The starting design is a nanobody that sits against a DUF3237 domain protein from leotiomyceta, using all three CDR loops and part of its framework.

Target sequence: MAGFPSLKPAFTVRVAVDAPFPVGSHHRKAPLVVVPMVGGTVISEPGFTPALNAKFEGIGNDYIRNDPDGKYMRLNAHGVVKTDDDALIYIHYQGTVNLTEGVVKALSGQAGDAETPYGDSFTSFNIETGDERYKDLENGVFVGQGHFVTKTGEKAIVEYKVSQVVLG

Starting nanobody: QVQLQESGGGLVQAGGSLRLSCAASGTDFAIYVNGWYRQAPGKQREWVAGIIGADKTLYADFVKGRFTISRDNAKNTVFLQMNSLKPEDTAVYYCNRTALGAVDGKDPWGKGTQVTVSS

The two are predicted to dock like this:
């Protein structure tokens, strides 16, 4: 073993997003776009503990910076999920989206019904909760691989397959 | 709300070229995909090309290799260079913009600019 960590499947995050607020910026080259997170789920993979069956509660936001060259956007998303047994869990993720032809077409309404490939978005997840049943989530290091799913007449979904970083 | 204005259309013979211009003042090119669209009589408006940021360009399959989208930041202008024109390219051409994630909400359409390609 060369000291590299391993990844173990943990949970899938699905986020329904609403129309962006293109705030912009006078002093930064990478302008701010705020995207509401208006629904979605967090469901654990079989064998992952603690088991998660949660829905997004209220409205979160992704505070996104668009690179001036048009190649990437930089994510900074914050939301709360409520489990089916009434725990509240804070989820924060940061990462990148590679603005491939497929991703830009999907997110600008030019792709119709489409799925982009996994690998266009990579994220890290930070998790906090005061609920003792879920406290071990705070001790994990989690990384996700994402893609976008669009259907005509429905909100766009970003889906992340999230793995826990474990001993290699 | 920003309404972009198109110009540069005209009558050209098949095989010819035209360059369309889109006045885009007030547009942050890092936020918006600036796009060209076209609508032939009796057909739905269809997307042709898009540009976001400095380096990212996109094209519909039916124009790849023939059309080039570009921009001039100093003039706040987006261009569509149309080469190897075919009679099937005859349409009114429109520009518009979309923020990423705004799959439905575009600014109001302008008048467009007529491109007519004779055989």
């Amino acid at each position: 073993m060369a000291g590299f960590p391993s990844l173990k499947p943990a949970f899938t995050v699905r986020v329904a997003v609403d129309a962006p607020f293109p705030v912009g910026s006078h002093h930064r080259k990478a302008p701010l776009v705020v995207v509401p997170m208006v629904g979605g789920t967090v469901i654990s993979e079989p064998g992952f503990t603690p088991a998660l069956n949660a829905k997004f509660e209220g409205i979160g936001n992704d505070y996104i910076r668009n690179d001036p060259d048009g190649k990437y956007m930089r994510l900074n998303a914050h939301g709360v999920v409520k489990t089916d047994d009434d725990a509240l869990i804070y989820i924060h993720y940061q990462g990148t989206v590679n603005l491939t032809e497929g991703v830009v077409k999907a997110l600008s309404g030019q792709a119709g019904d489409a799925e982009t490939p996994y690998g266009d978005s990579f994220t890290s997840f930070n998790i906090e909760t005061g609920d003792e049943r879920y406290k071990d989530l705070e001790n994990g290091v989690f990384v996700g691989q994402g893609h976008f799913v669009t259907k005509t007449g429905e909100k766009a979904i970003v889906e992340y397959k999230v793995s826990q970083v474990v001993l290699g | 709300q920003v309404q972009l204005q198109e110009s540069g259309g005209g009558l050209v013979q098949a095989g010819g070229s035209l360059r369309l211009s889109c006045a885009a003042s007030g547009t942050d090119f890092a936020i918006y995909v600036n796009g060209w669209y076209r609508q032939a009589p009796g057909k739905q408006r269809e997307w042709v090309a898009g540009i976001i940021g400095a380096d990212k360009t996109l094209y519909a399959d039916f124009v790849k290799g023939r059309f080039t989208i570009s921009r001039d930041n100093a003039k706040n202008t987006v261009f569509l260079q149309m080469n190897s024109l075919k009679p099937e390219d005859t349409a009114v051409y429109y520009c518009n913009r979309t923020a990423l994630g705004a799959v439905d909400g575009k600014d109001p359409w302008g008048k467009g600019t007529q491109v007519t390609v004779s055989s």

Numbering runs sequentially along each chain, without an antibody scheme. CDR1 lies on the target's P22, P31 and V33, while CDR2 follows the target loop from P68 to K71. CDR3 reaches the target's P20, L99, V104 and L107, and the framework meets its E101, K105 and Q110. Every structure and effect here is computed, and none has been confirmed by experiment.

## Y32Q

If we introduce Y32Q, does predicted binding go down? Yes, it drops sharply, and the starting design remains the incumbent, our best so far. In CDR1, Y32 rests against target P22, and aromatic rings pair well with proline. Glutamine may lose that fit, though the variant has no reliable pose to inspect.

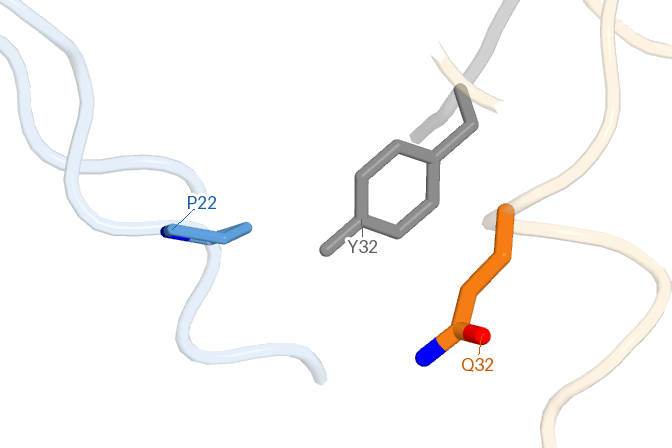
Y32Q laid onto the earlier pose, with the old side chain gray, the new one orange and target P22 blue. These views use one predicted model apiece and draw its polar contacts as dashes; some don't hold up in repeat predictions, and the text doesn't count them.

## L100P

Is L100P deleterious to predicted binding? Yes, severely, so the incumbent stays. This CDR3 leucine nestles among the target's hydrophobic L99, V104 and L107. With proline, the nanobody cannot be placed with confidence, plausibly because proline both shortens the side chain's reach and constrains the backbone.

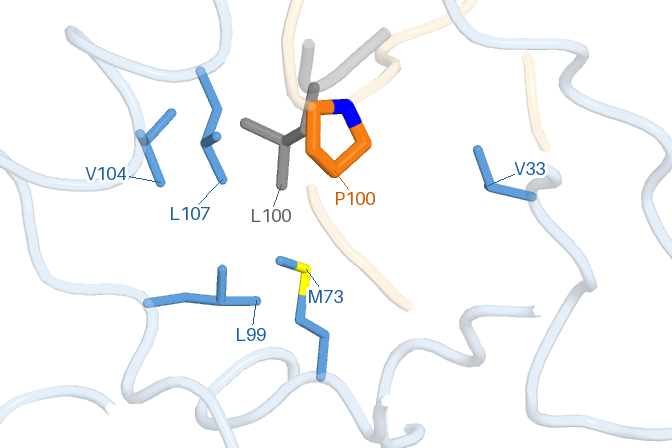
L100P among target V33, M73, L99, V104 and L107.

## V33Q/G53N/L100T

Would you agree that V33Q/G53N/L100T is a better predicted binder than the incumbent? You should disagree; it fares far worse and is dropped.

In CDR1, Q33 only grazes target V104, where valine had packed. In CDR2, N53 brushes the target, as glycine did. In CDR3, T100 trades leucine's contacts for target M73 and a hydrogen bond to target N66. The pose shifts, and binder D28 and A30 lose their contacts. Making two hydrophobic residues polar is a likely cost, but no edit is isolated.

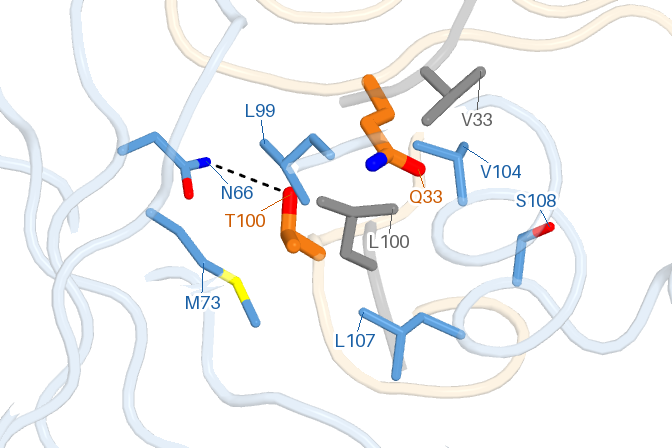
L100T and V33Q near target N66, M73, V104 and L107.

## G101L

So if we introduce G101L, does predicted binding go down? No, it goes up, and this variant becomes the incumbent.

The CDR3 glycine offers a backbone hydrogen bond to target L107. Leucine keeps that bond and adds side-chain packing against target V35 and L107. Covering this hydrophobic surface probably explains the gain, which comes even though binder A54 loses its contacts with target D69.

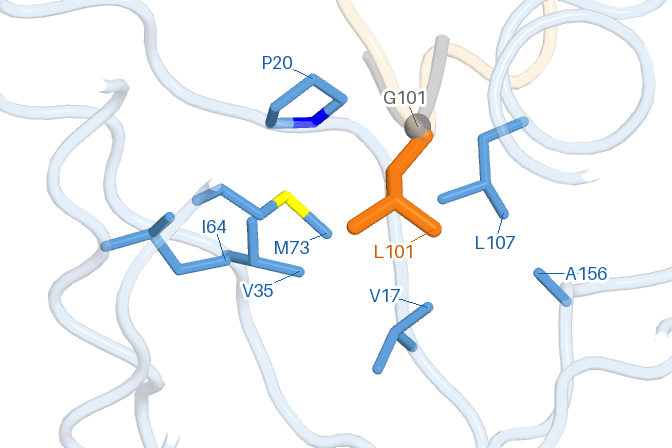
G101L among target V17, V35, I64, M73 and L107.

## I31M/I52V/A102Y

Does I31M/I52V/A102Y harm modelled binding? Yes, it is deleterious, and the incumbent stays. In CDR1, M31 adds target G24 to isoleucine's partners. In CDR2, V52 settles against target G70 and V104, and in CDR3, Y102 reaches target A19 as well as P20. The interface gains contacts, so these do not explain the decline.

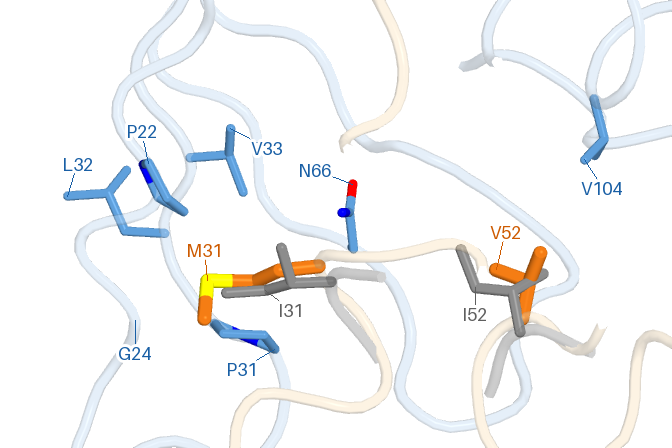
I31M and I52V with target P22, G24, P31, V33 and V104.

## Y59F

Suppose someone claims that Y59F improves predicted binding. Do you agree? The two designs come out about equal, so the edit is not kept. Framework Y59 only skims target E101 and K105 in the incumbent, while F59 makes a backbone hydrogen bond to K105. That bond needs no hydroxyl, which may be why removing it matters little.

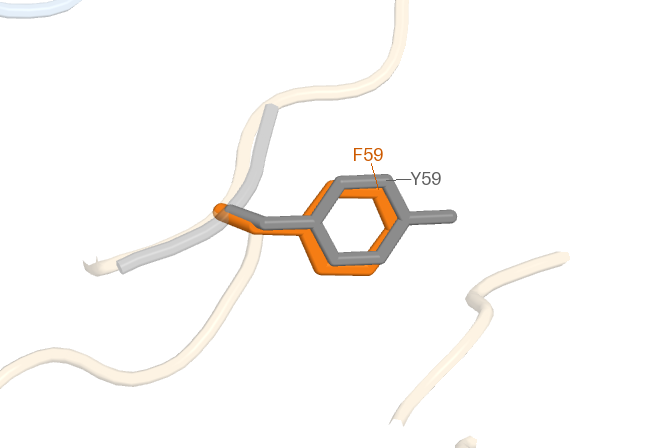
Y59F, with no target residue close enough to be drawn.

## Y32G/D55E/L100G

If we make Y32G/D55E/L100G, does computed binding fall? Yes, steeply, and the variant is discarded. No trustworthy pose emerges, so the fate of CDR2's backbone bond from position 55 to target D69 is unknown. The glycines remove the CDR1 ring on target P22 and the CDR3 leucine on target L99, V104 and L107. The earlier single edits make both losses likely culprits.

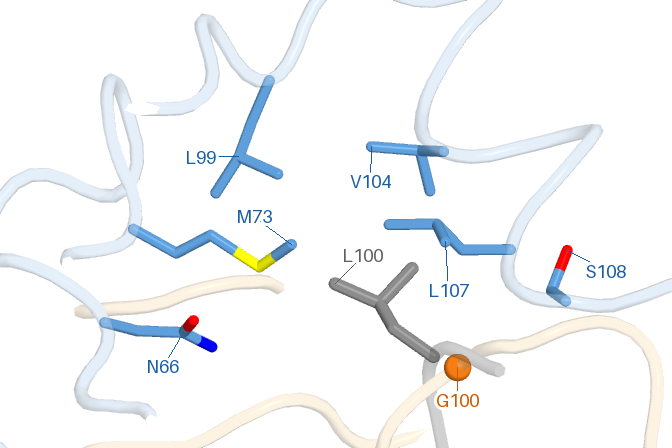
L100G beside target M73, L99, V104 and L107.

## I31P/I52L/D55E

Is I31P/I52L/D55E expected to be deleterious to binding? No, it is neutral, and the incumbent stays.

In CDR1, the new proline keeps target P31 and V33 but exchanges P22 for N66. Binder D28 and A30 let go, while F29 finds target S25 and H26. In CDR2, L52 reaches target V104, and E55 forms a salt bridge with target K71 while lying near the like-charged D69. Gains and losses may cancel.

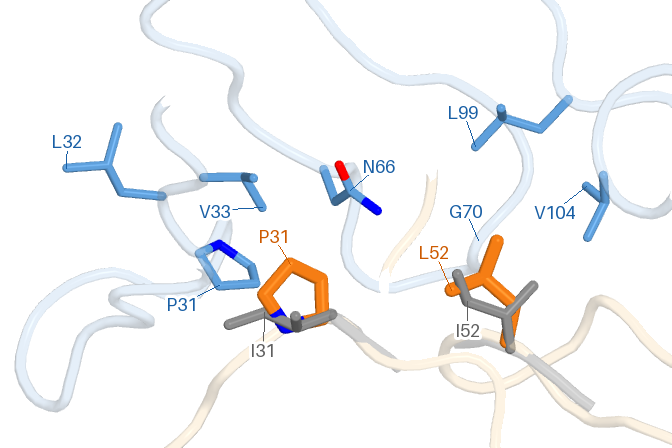
I31P and I52L near target P31, V33, N66 and V104.

## A54K

Is it fair to call A54K a better predicted binder? No, it is about equal and is set aside. Both alanine and lysine at this CDR2 position bond to target P68 through the backbone. Lysine also leans on target D69 but forms no salt bridge, so the opposite charges apparently add little.

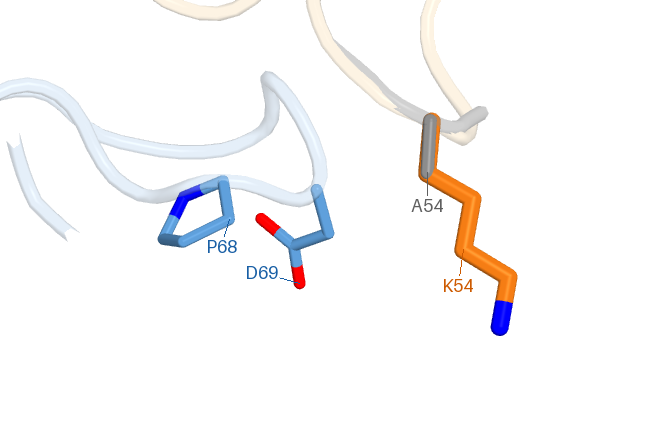
A54K beside target P68 and D69.

## I31V/G53N/L58I

With I31V/G53N/L58I, does predicted binding go down? Yes, a long way, so the incumbent holds.

V31 in CDR1 and I58 in CDR2 retain their predecessors' partners. N53 gains a hydrogen bond to the backbone of target D67, but binder A54 and D55 lose their backbone bonds to target P68 and D69, and binder D28 leaves target P31. Glycine may permit the loop shape that this backbone pairing needs, although G53N is not tested alone.

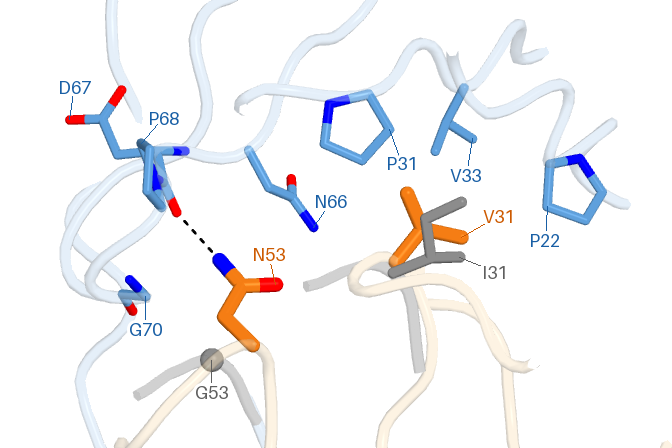
I31V and G53N with target P22, P31, V33, D67 and P68.

## L100F

Is L100F deleterious to computed binding? Yes, strongly, and it is rejected. Phenylalanine preserves the hydrophobic character that CDR3 presents to target L99, V104 and L107, yet it yields no dependable pose. Together with the proline, threonine and glycine variants, this suggests that the site selects for leucine's size and shape.

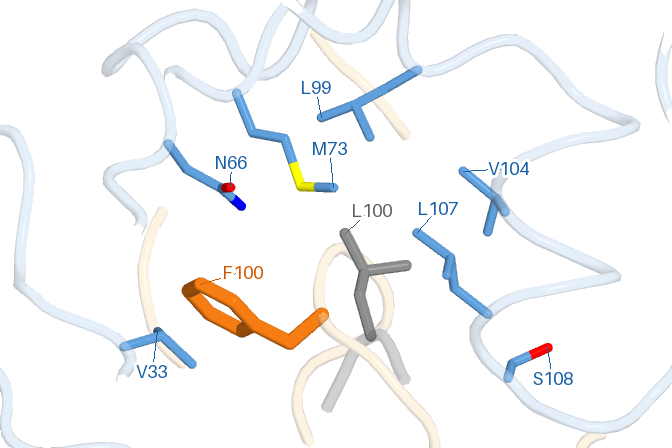
L100F among target N66, M73, L99, V104 and L107.

## T98V

Would you accept that T98V is predicted to bind better than the incumbent? It proves about level and is not carried forward. Threonine and valine have similar shapes, and either one at this CDR3 position lies against target S108. The threonine hydroxyl seems dispensable.

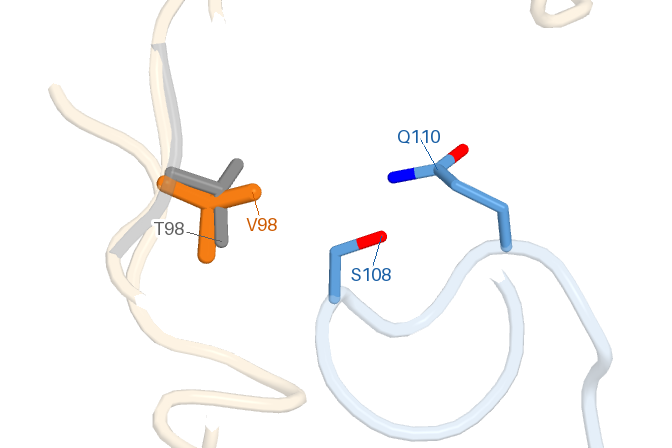
T98V near target S108 and Q110.

## D55E/L58V/A99L

If we introduce D55E/L58V/A99L, does modelled binding drop? No, it rises, and all three edits join G101L in the new incumbent.

In CDR2, E55 keeps the backbone bond to target D69 and, despite their like charges, reaches target K71 for a salt bridge. V58 retains target E101 and V104. In CDR3, alanine at 99 hardly reached the target, whereas leucine covers its P20 and P22. Binder L100 gains target M73 and binder L101 gains target V17 and F148, while binder T98 leaves target S108.

Broader hydrophobic packing and the salt bridge could both help. D55E also appears in a neutral variant and a far worse one, and no single edit can take the credit.

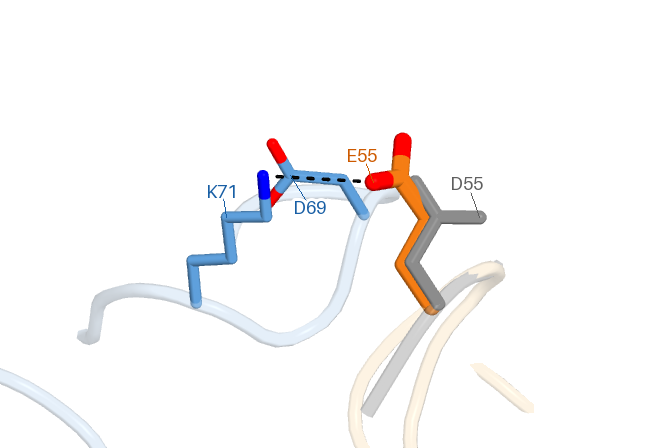
D55E beside target D69 and K71.

## K56R

Does K56R damage predicted binding? No, it is neutral, and the incumbent stays. In CDR2, arginine preserves lysine's contact with target G70 and its hydrogen bond to the backbone of target L99. It adds packing on that leucine and a backbone bond to target D69, while framework Y37 loses packing on target Q110. Either long, basic side chain seems to serve.

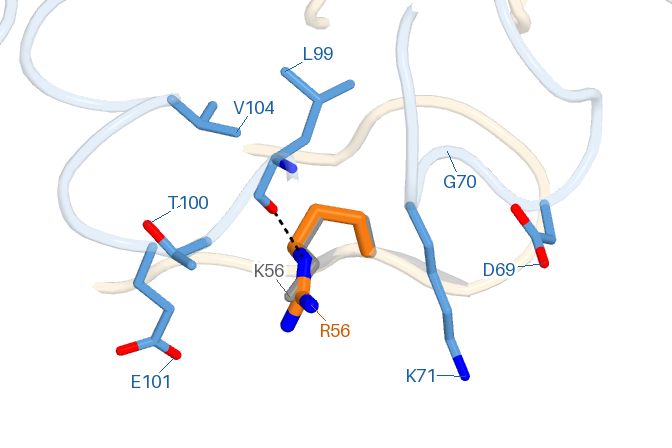
K56R near target D69, G70, L99 and T100.

## I52L/K56R/A102D

Say that I52L/K56R/A102D is the better predicted binder. Agree or disagree? Disagree; it is about equal and is not adopted. In CDR2, L52 closes on target G70, and R56 extends to target T100 and V104. In CDR3, D102 meets target A19 and P20, where alanine made little contact. Framework K64 loses its salt bridge with target E101, which may offset the additions.

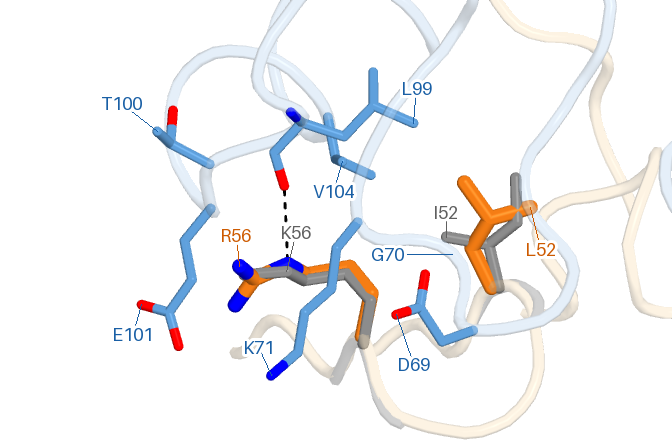
K56R and I52L with target D69, G70, L99, T100 and V104.

## A54E

And with A54E, does predicted binding go down? No, it holds steady, and the incumbent is unchanged. This CDR2 glutamate keeps the backbone bond to target P68 and rests against P68 and D69. Since alanine, lysine and glutamate fare alike, the backbone probably matters most here.

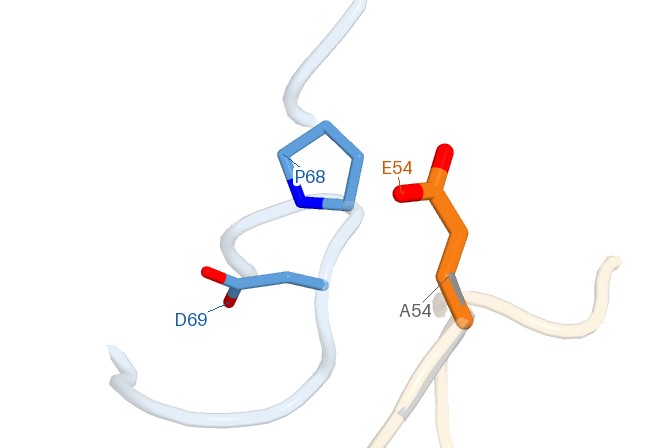
A54E beside target P68 and D69.

## What the target favors

The best design carries D55E/L58V/A99L/L101 in place of the original residues, the last from G101L. It is predicted to bind far better than the start, with a confidently modelled interface.

Final nanobody: QVQLQESGGGLVQAGGSLRLSCAASGTDFAIYVNGWYRQAPGKQREWVAGIIGAEKTVYADFVKGRFTISRDNAKNTVFLQMNSLKPEDTAVYYCNRTLLLAVDGKDPWGKGTQVTVSS

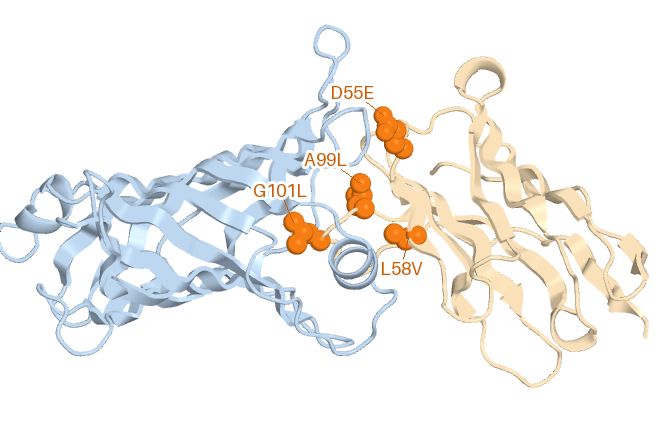
The final complex, with the target pale blue, the binder pale orange and the side chains that differ from the start as orange spheres.

The predictions favor a hydrophobic run in CDR3: binder L99 on target P20 and P22, L100 against target M73, L99 and L107, and L101 across target V17, V35, L107 and F148. Single edits support leucine at 100 and 101, while the evidence for 99 is shared with other edits. In CDR1, they favor keeping aromatic Y32 on target P22, flanked by nonpolar residues.

In CDR2, they favor backbone pairing with target P68 and D69, probably helped by glycine at 53, along with glutamate at 55 facing target K71 and a basic residue at 56. Binder positions 54, 59 and 98 tolerate the edits tried.

They argue against replacing binder L100, even with another hydrophobic residue, or removing the ring at 32, and more tentatively against asparagine at 53. Extra contacts alone do not ensure better predicted binding.